A binder for this site on phosphoglycolate phosphatase from Pseudobutyrivibrio faced an awkward mix of chemistry: exposed glutamates and aspartates interspersed with small nonpolar patches. Covering such a surface takes water away from charged groups, a cost that new contacts have to repay.

The target sequence: MSKIRTDGIIFDMDGTIWDNIPVFAGSWTRAAKEMGYDVVFTPKMLMGLFGKTMTDIADASIPDSDPAKRYKTLELCEEYEMADLAVSDMDTTYPGLEDVLEDLSKRTKLYIVSNCQAGYIETYLERTGHGKYFTDFICYGDNGLGKADNIKGLVAKNNIQHPVYLGDIQGDKDACDKAGVDFIWAAYGYGDSIDSYVAKIDDISELKEIIE

The starting design, a 76-residue minibinder: MSPEEMFEEVIREARRQFRDHPEARAILEKLIRRQQRIIRRVGPHLRERFARQLRINLEVVMRILQRQIDAARRAQ

Predicted starting complex, target first:
């Protein structure tokens, strides 16, 4: 089986290297309770809300007729997400991730590009100690640029000649098309189908087998 | 004030603000120890970036802990 040659693997975060939905379900439940609502969020409910706008999420999930109260509740949800992630002892990385990072960092350079808020990547690196494996990283919250622009910028900044991006949803593939970067589909993540890719992996450990 | 000095100031504030709340203080001290460890381990070119972002994360945790303390007092 032919392998992919690359001098830079760029990782997404949620649905690719870790899954925080179980932590965030608790975060949202506590935020809602603090606001006086009797809703209990489950991981399944959060997965069903993914892809919706915050307005639609609020309308579907917060039982209050006042939009300002619904939106304030979701703002508090986001604060609880960051606080709970910062202090949680739960290992939410996909099994085998560190072995993959350790192996691949000896063969190529590793990067992160995500649409996350500022501080989220640093939280991941602090919690896991995986910073030693990554050469560079950037997210939407750092500079206000979308994924495609951040991929282009990181590739140029680091002089990556043969970049590949590992992501899990069609939006990641669309960003890769705009950036002119090959896409590897992490089929174990949140997406259910992707129109095209240079490789598909059903487990993070398979990445070691397809990278030369 | 440098990002590292601002981080140290927020650490001092966390210790002062939660002096009388041993459970919240234990959570904060565990987090502070982890944050200080990574800041020392990253190269000089990343140290300011980590100090800035981890300080902000610490402030969010402090706000959430204070909300929990205030809610517990109201329930008594």
């Amino acid at each position: 089986m032919s392998k992919i040659r690359t001098d830079g693997i760029i990782f997404d975060m949620d649905g690719t290297i870790w899954d925080n939905i179980p932590v965030f379900a608790g975060s949202w439940t506590r935020a809602a309770k603090e606001m006086g609502y009797d809703v209990v969020f489950t991981p399944k409910m959060l997965m069903g809300l993914f892809g919706k706008t915050m307005t639609d999420i609020a309308d579907a999930s917060i039982p209050d007729s006042d939009p300002a109260k619904r939106y304030k509740t979701l703002e508090l949800c986001e604060e609880y997400e960051m606080a709970d992630l910062a202090v949680s002892d739960m290992d939410t990385t996909y099994p085998g991730l560190e072995d993959v990072l350790e192996d691949l960092s000896k063969r190529t350079k590793l990067y992160i590009v995500s649409n996350c808020q500022a501080g989220y990547i640093e939280t991941y690196l602090e919690r896991t100690g995986h910073g030693k494996y990554f050469t560079d990283f950037i997210c939407y919250g750092d500079n206000g640029l979308g994924k495609a622009d951040n991929i282009k910028g990181l590739v140029a900044k680091n002089n990556i000649q043969h970049p590949v991006y590992l992501g899990d949803i069609q939006g990641d593939k669309d960003a890769c098309d705009k950036a002119g970067v090959d896409f590897i589909w992490a089929a174990y993540g949140y997406g259910d189908s992707i129109d095209s890719y240079v490789a598909k992996i059903d487990d993070i450990s398979e990445l070691k087998e397809i990278i030369e | 004030m440098s990002p590292e000095e601002m981080f140290e100031e927020v650490i001092r504030e966390a210790r002062r603000q939660f002096r009388d709340h041993p459970e919240a203080r234990a959570i904060l001290e565990k987090l502070i120890r982890r944050q200080q460890r990574i800041i020392r381990r990253v190269g000089p070119h990343l140290r300011e970036r980590f100090a800035r972002q981890l300080r902000i994360n610490l402030e969010v945790v402090m706000r959430i802990l204070q909300r929990q303390i205030d809610a517990a007092r109201r329930a008594q």

All structures, and all judgments of whether a mutation helped or hurt binding, came from computation rather than measurement. In the starting model, the binder's third helix ran from target F137 and D142 across to E79 and E34, while its second helix lay beside A86, V87 and E126. Each step was made on the best design so far, the current lead, and compared with it.

The first step combined K to G at position 30 with V to A at position 61, and the predicted interface was far less stable. Binder K30, on helix 2, had formed a salt bridge with target D89, and V61, on helix 3, had rested against A83 and V87. No reliable bound arrangement emerged, and either truncation could have been responsible.

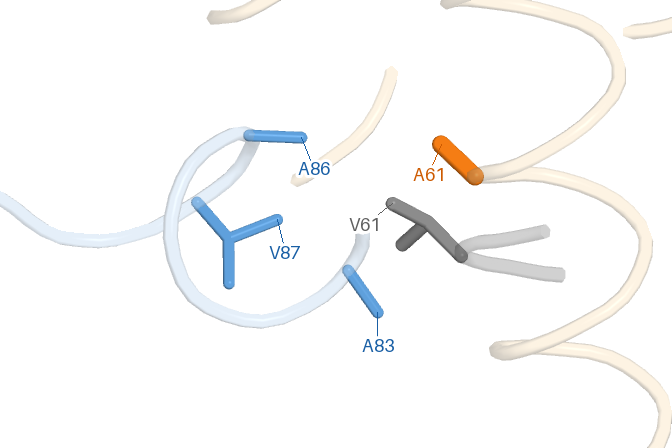
V to A at position 61, with the old side chain gray, the new one orange, and target A83, A86 and V87 blue. The close-ups each come from a single predicted structure, whose polar contacts are dashed; a bond that most other predictions lack is treated as absent in the text.

For L to A at position 54, the computed binding call was a large loss. This helix 3 leucine had lain against target E122, and the alanine variant could not be placed with confidence. Glutamate has a nonpolar stem, which alanine was probably too short to cover.

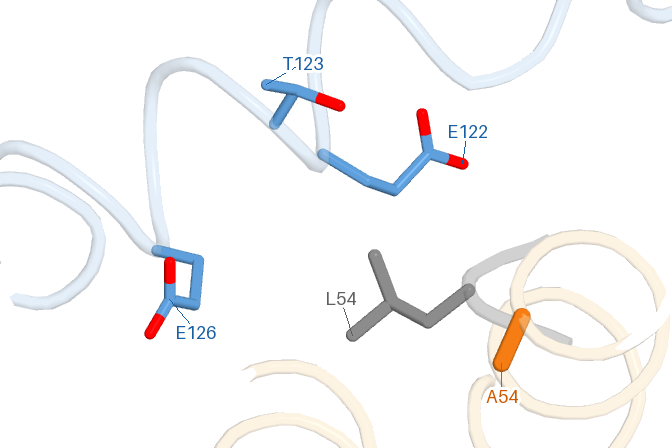
L to A at position 54, beside target E122, T123 and E126.

With N to D at position 57, binding was predicted to weaken sharply. Binder N57, midway along the helix 3 contact face, had hydrogen-bonded to target T123. The variant's placement was uncertain, but aspartate would have replaced a hydrogen-bond donor with a negative charge on an already acidic site.

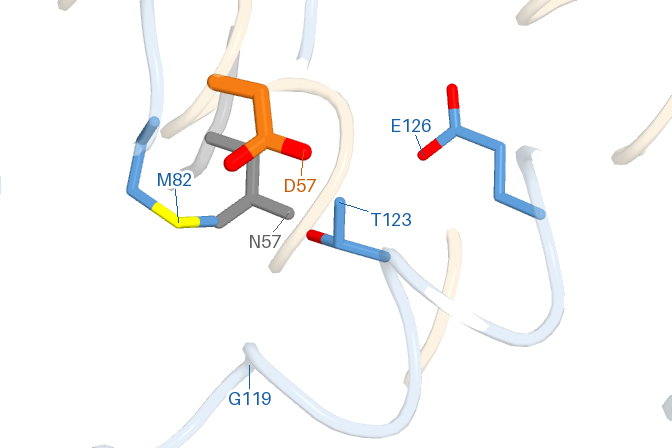
N to D at position 57, near target M82, G119, T123 and E126.

Against the current lead, R to Y at position 63 was expected to lose heavily on binding. Binder R63, further along helix 3, had formed a salt bridge with target E79. Tyrosine could not supply that charge, a likely reason that no dependable complex was modelled.

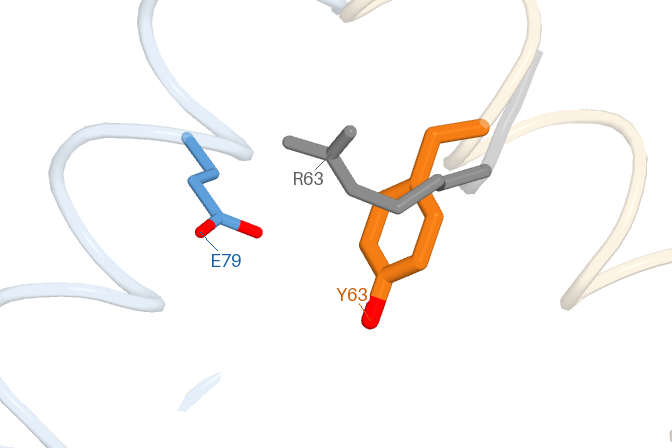
R to Y at position 63, facing target E79.

The binder carrying Q to E at position 68 showed essentially no change in predicted affinity. This helix 3 glutamine had only grazed target Y80, and glutamate found no consistent partner. A few packing contacts elsewhere lapsed without apparent cost, and the starting design remained the current lead.

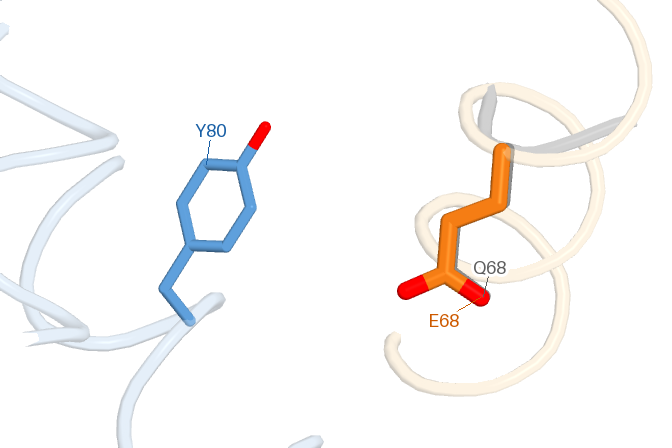
Q to E at position 68, near target Y80.

After R to E at position 49, the modelled interface was much less stable. Early in helix 3, R49 had formed salt bridges with target E122 and D142, leaned on F137 and hydrogen-bonded to its backbone. Reversing the charge plausibly turned attraction into repulsion, though the variant gave no trustworthy geometry to inspect.

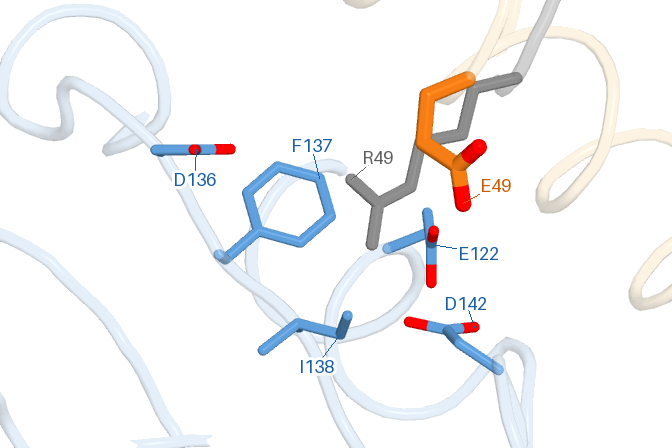
R to E at position 49, among target E122, D136, F137 and D142.

The computed call for R to Q at position 63 was a large loss of binding, with no well-defined complex. Glutamine could still donate hydrogen bonds, so the result suggested that polarity alone did not replace the charge pairing with target E79.

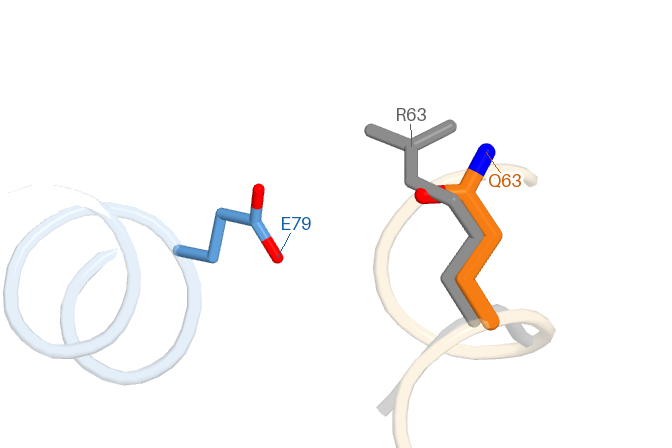
R to Q at position 63, opposite target E79.

When F to M at position 50 and I to V at position 64 were introduced together on helix 3, binding was predicted to improve. M50 kept the contacts with target E122 and L125 but gave up F137, which binder L46 now touched. V64 met target E79, Y80 and A83, as isoleucine had. Binder Q35 also reached E126, while Q53 lost its hydrogen bond to the G119 backbone. The smaller side chains may have let the helix settle better, but neither could be credited alone. Both were carried forward.

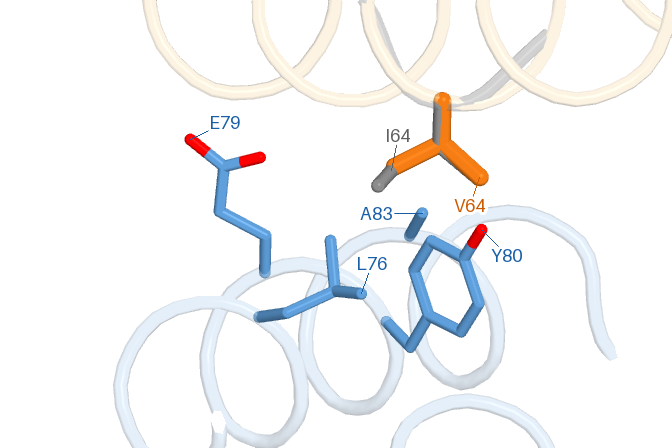
I to V at position 64, against target L76, E79, Y80 and A83.

Against this new lead, N to G at position 57 with V to I at position 64 was expected to lose by a wide margin, and the binder's placement became unreliable. Glycine removed the side chain that bonded to target T123 and may have loosened the helix. It was the likelier cause, since isoleucine had previously fitted against E79, Y80 and A83.

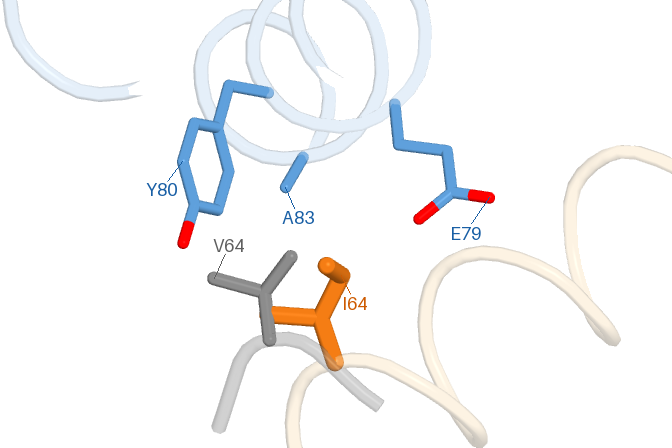
V to I at position 64, beside target E79, Y80 and A83.

The binder carrying Q to L at position 53 and V to S at position 60 showed a large loss of predicted affinity. On helix 3, Q53 had lain against target G119 and E122, and V60 against E79. One site lost polarity and the other gained it, and without a credible complex the contacts could not explain which mattered.

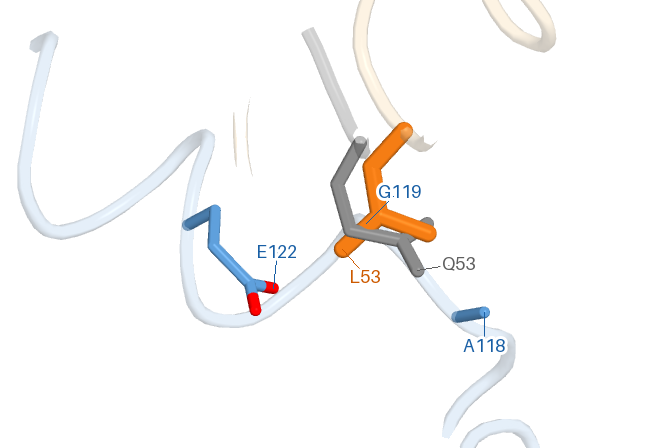
Q to L at position 53, near target A118, G119 and E122.

After N to Q at position 57, the modelled interface was about as stable as before. Glutamine kept the hydrogen bond to target T123 and reached A86, which binder L31 ceased to touch. A longer neutral amide thus seemed acceptable, but it was not adopted.

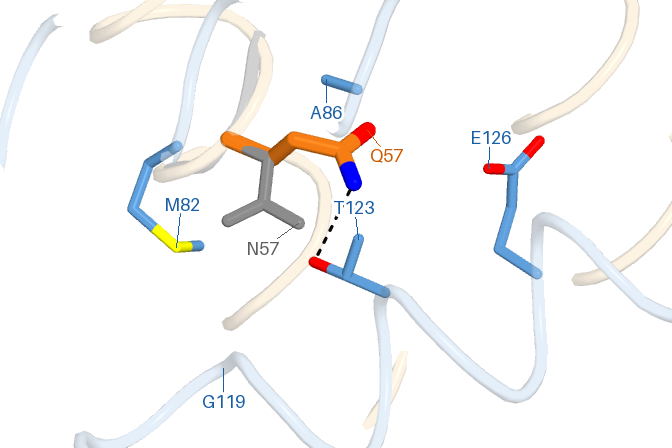
N to Q at position 57, among target M82, A86, G119 and T123.

For R to E at position 41, the computed binding call was a large gain. The helix 2 arginine had made no lasting contact, and glutamate only brushed target G129 and K132. Nearby, binder I38 gained packing against L125 and G129, and R34 against R127, while some contacts disappeared, including the R49 salt bridge to target E122. A negative charge may have suited target K132 better, although such light contact hardly explained the size of the effect. This variant became the current lead.

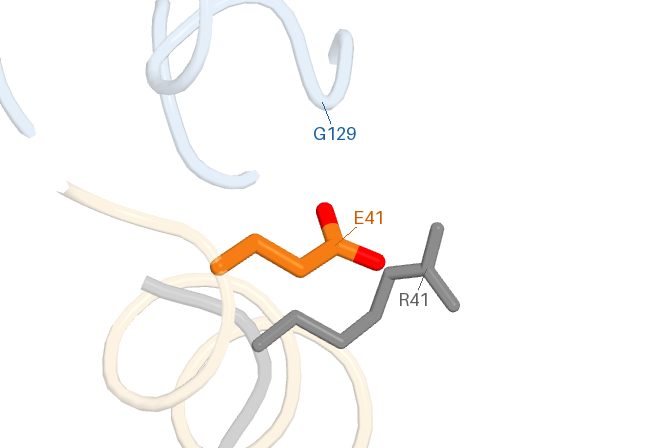
R to E at position 41, next to target G129.

With N to T at position 57, binding was predicted to weaken greatly. In the current lead, N57 touched target M82 and G119 and hydrogen-bonded to both T123 and the G119 backbone. Threonine kept only the T123 bond, and the newly gained helix 2 packing was lost, despite added contacts from binder R49 and V61. A short, branched side chain apparently could not stand in for the amide.

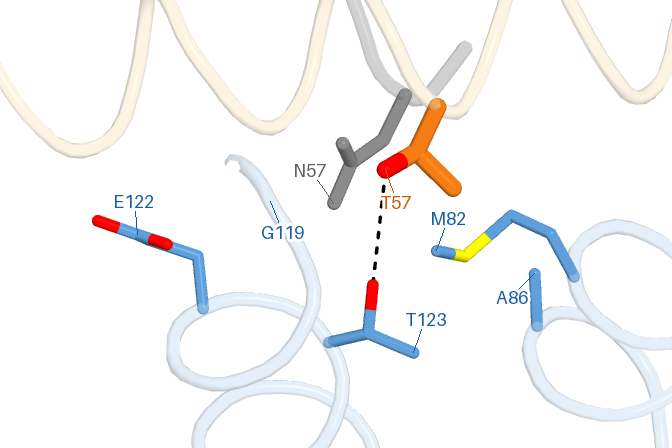
N to T at position 57, near target M82, G119 and T123.

Against the current lead, R to Y at position 49 was expected to lose on binding. R49 now formed salt bridges with target D136 and D142. Tyrosine still lay against F137 and hydrogen-bonded to D142, but lacked the salt bridges and the bond to the F137 backbone, which probably made it only a partial substitute.

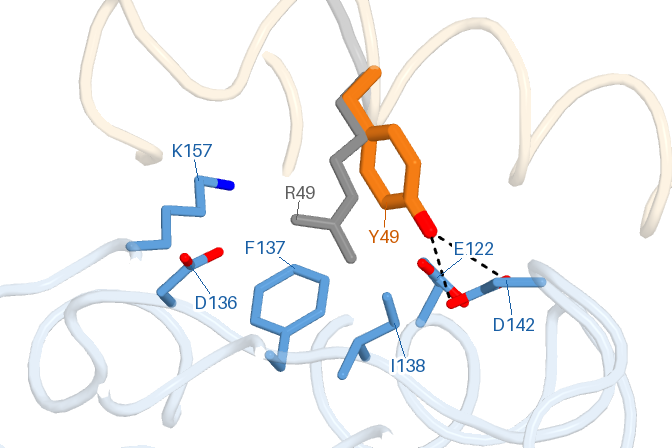
R to Y at position 49, among target D136, F137, D142 and K157.

The binder carrying E to L at position 41 and R to D at position 49 showed a steep drop in predicted affinity. L41 reached target L125, but D49 lost the arginine's contacts and sat near the like-charged D142. The binder shifted, its R34 trading a salt bridge with target E126 for one with D89. Repulsion at position 49 fitted the earlier glutamate result, though losing E41 may also have contributed.

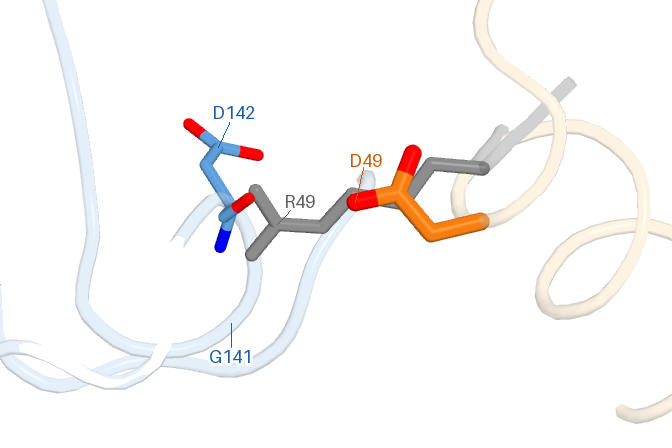
R to D at position 49, near target G141 and D142, with the old binder overlaid on the new pose.

After I to S at position 38, the modelled interface was more stable. This helix 2 isoleucine had touched target L125, E126 and G129, whereas serine touched only E126. The contacts did not explain the gain, though a small polar group may have been easier to accommodate beside the glutamate. The mutation joined the current lead.

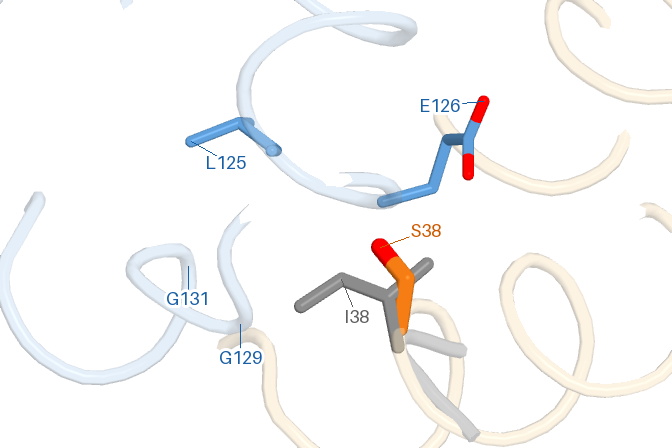
I to S at position 38, beside target L125, E126, G129 and G131.

The computed call for L to Y at position 46 with R to L at position 63 was a large loss of binding. Early in helix 3, Y46 kept the contact with target F137 and added T135 and D136, including a hydrogen bond to the T135 backbone, while binder H45 lost its own bond there. L63 scarcely reached target E79. Given the other uncharged replacements at position 63, the missing salt bridge was the stronger suspect.

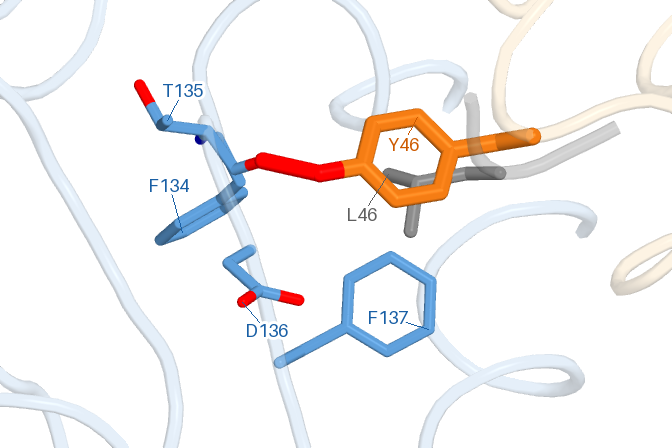
L to Y at position 46, along target F134, T135, D136 and F137.

With R to K at position 63, binding was predicted to stay about the same. Lysine preserved the salt bridge with target E79 and also rested against it, supporting the inference that positive charge was what mattered here. The current lead kept its arginine.

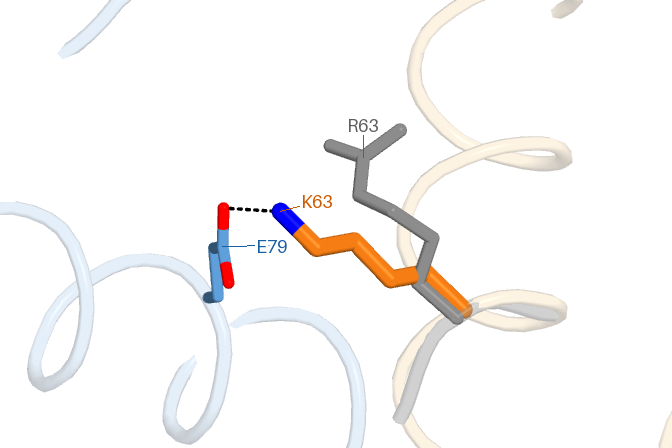
R to K at position 63, facing target E79.

The best design overall carried I to S at position 38, R to E at position 41, F to M at position 50 and I to V at position 64. It had a confidently modelled interface and was predicted to bind far better than the start.

Its sequence: MSPEEMFEEVIREARRQFRDHPEARAILEKLIRRQQRSIREVGPHLRERMARQLRINLEVVMRVLQRQIDAARRAQ

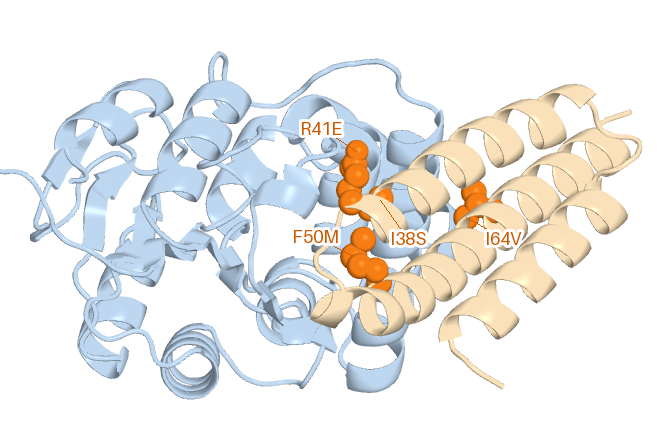
The final complex, with the target pale blue, the binder pale orange and the side chains that differ from the start as orange spheres.

Taken together, the predictions favored a third helix anchored by positive charges at position 49, facing target D136 and D142, and position 63, facing E79. Arginine did best at the first, and arginine or lysine served at the second. Between them, they favored a neutral amide at position 57 for target T123 and leucine over alanine at position 54 against E122. Binder M50 and V64 were supported only as a pair, and the case for keeping K30, Q53, V60 and V61 also rested on paired mutations. On helix 2, the preferences were a small serine at position 38 and glutamate over arginine at position 41. The changes to avoid were acids at positions 49 and 57, threonine at 57, and uncharged replacements for either anchoring arginine.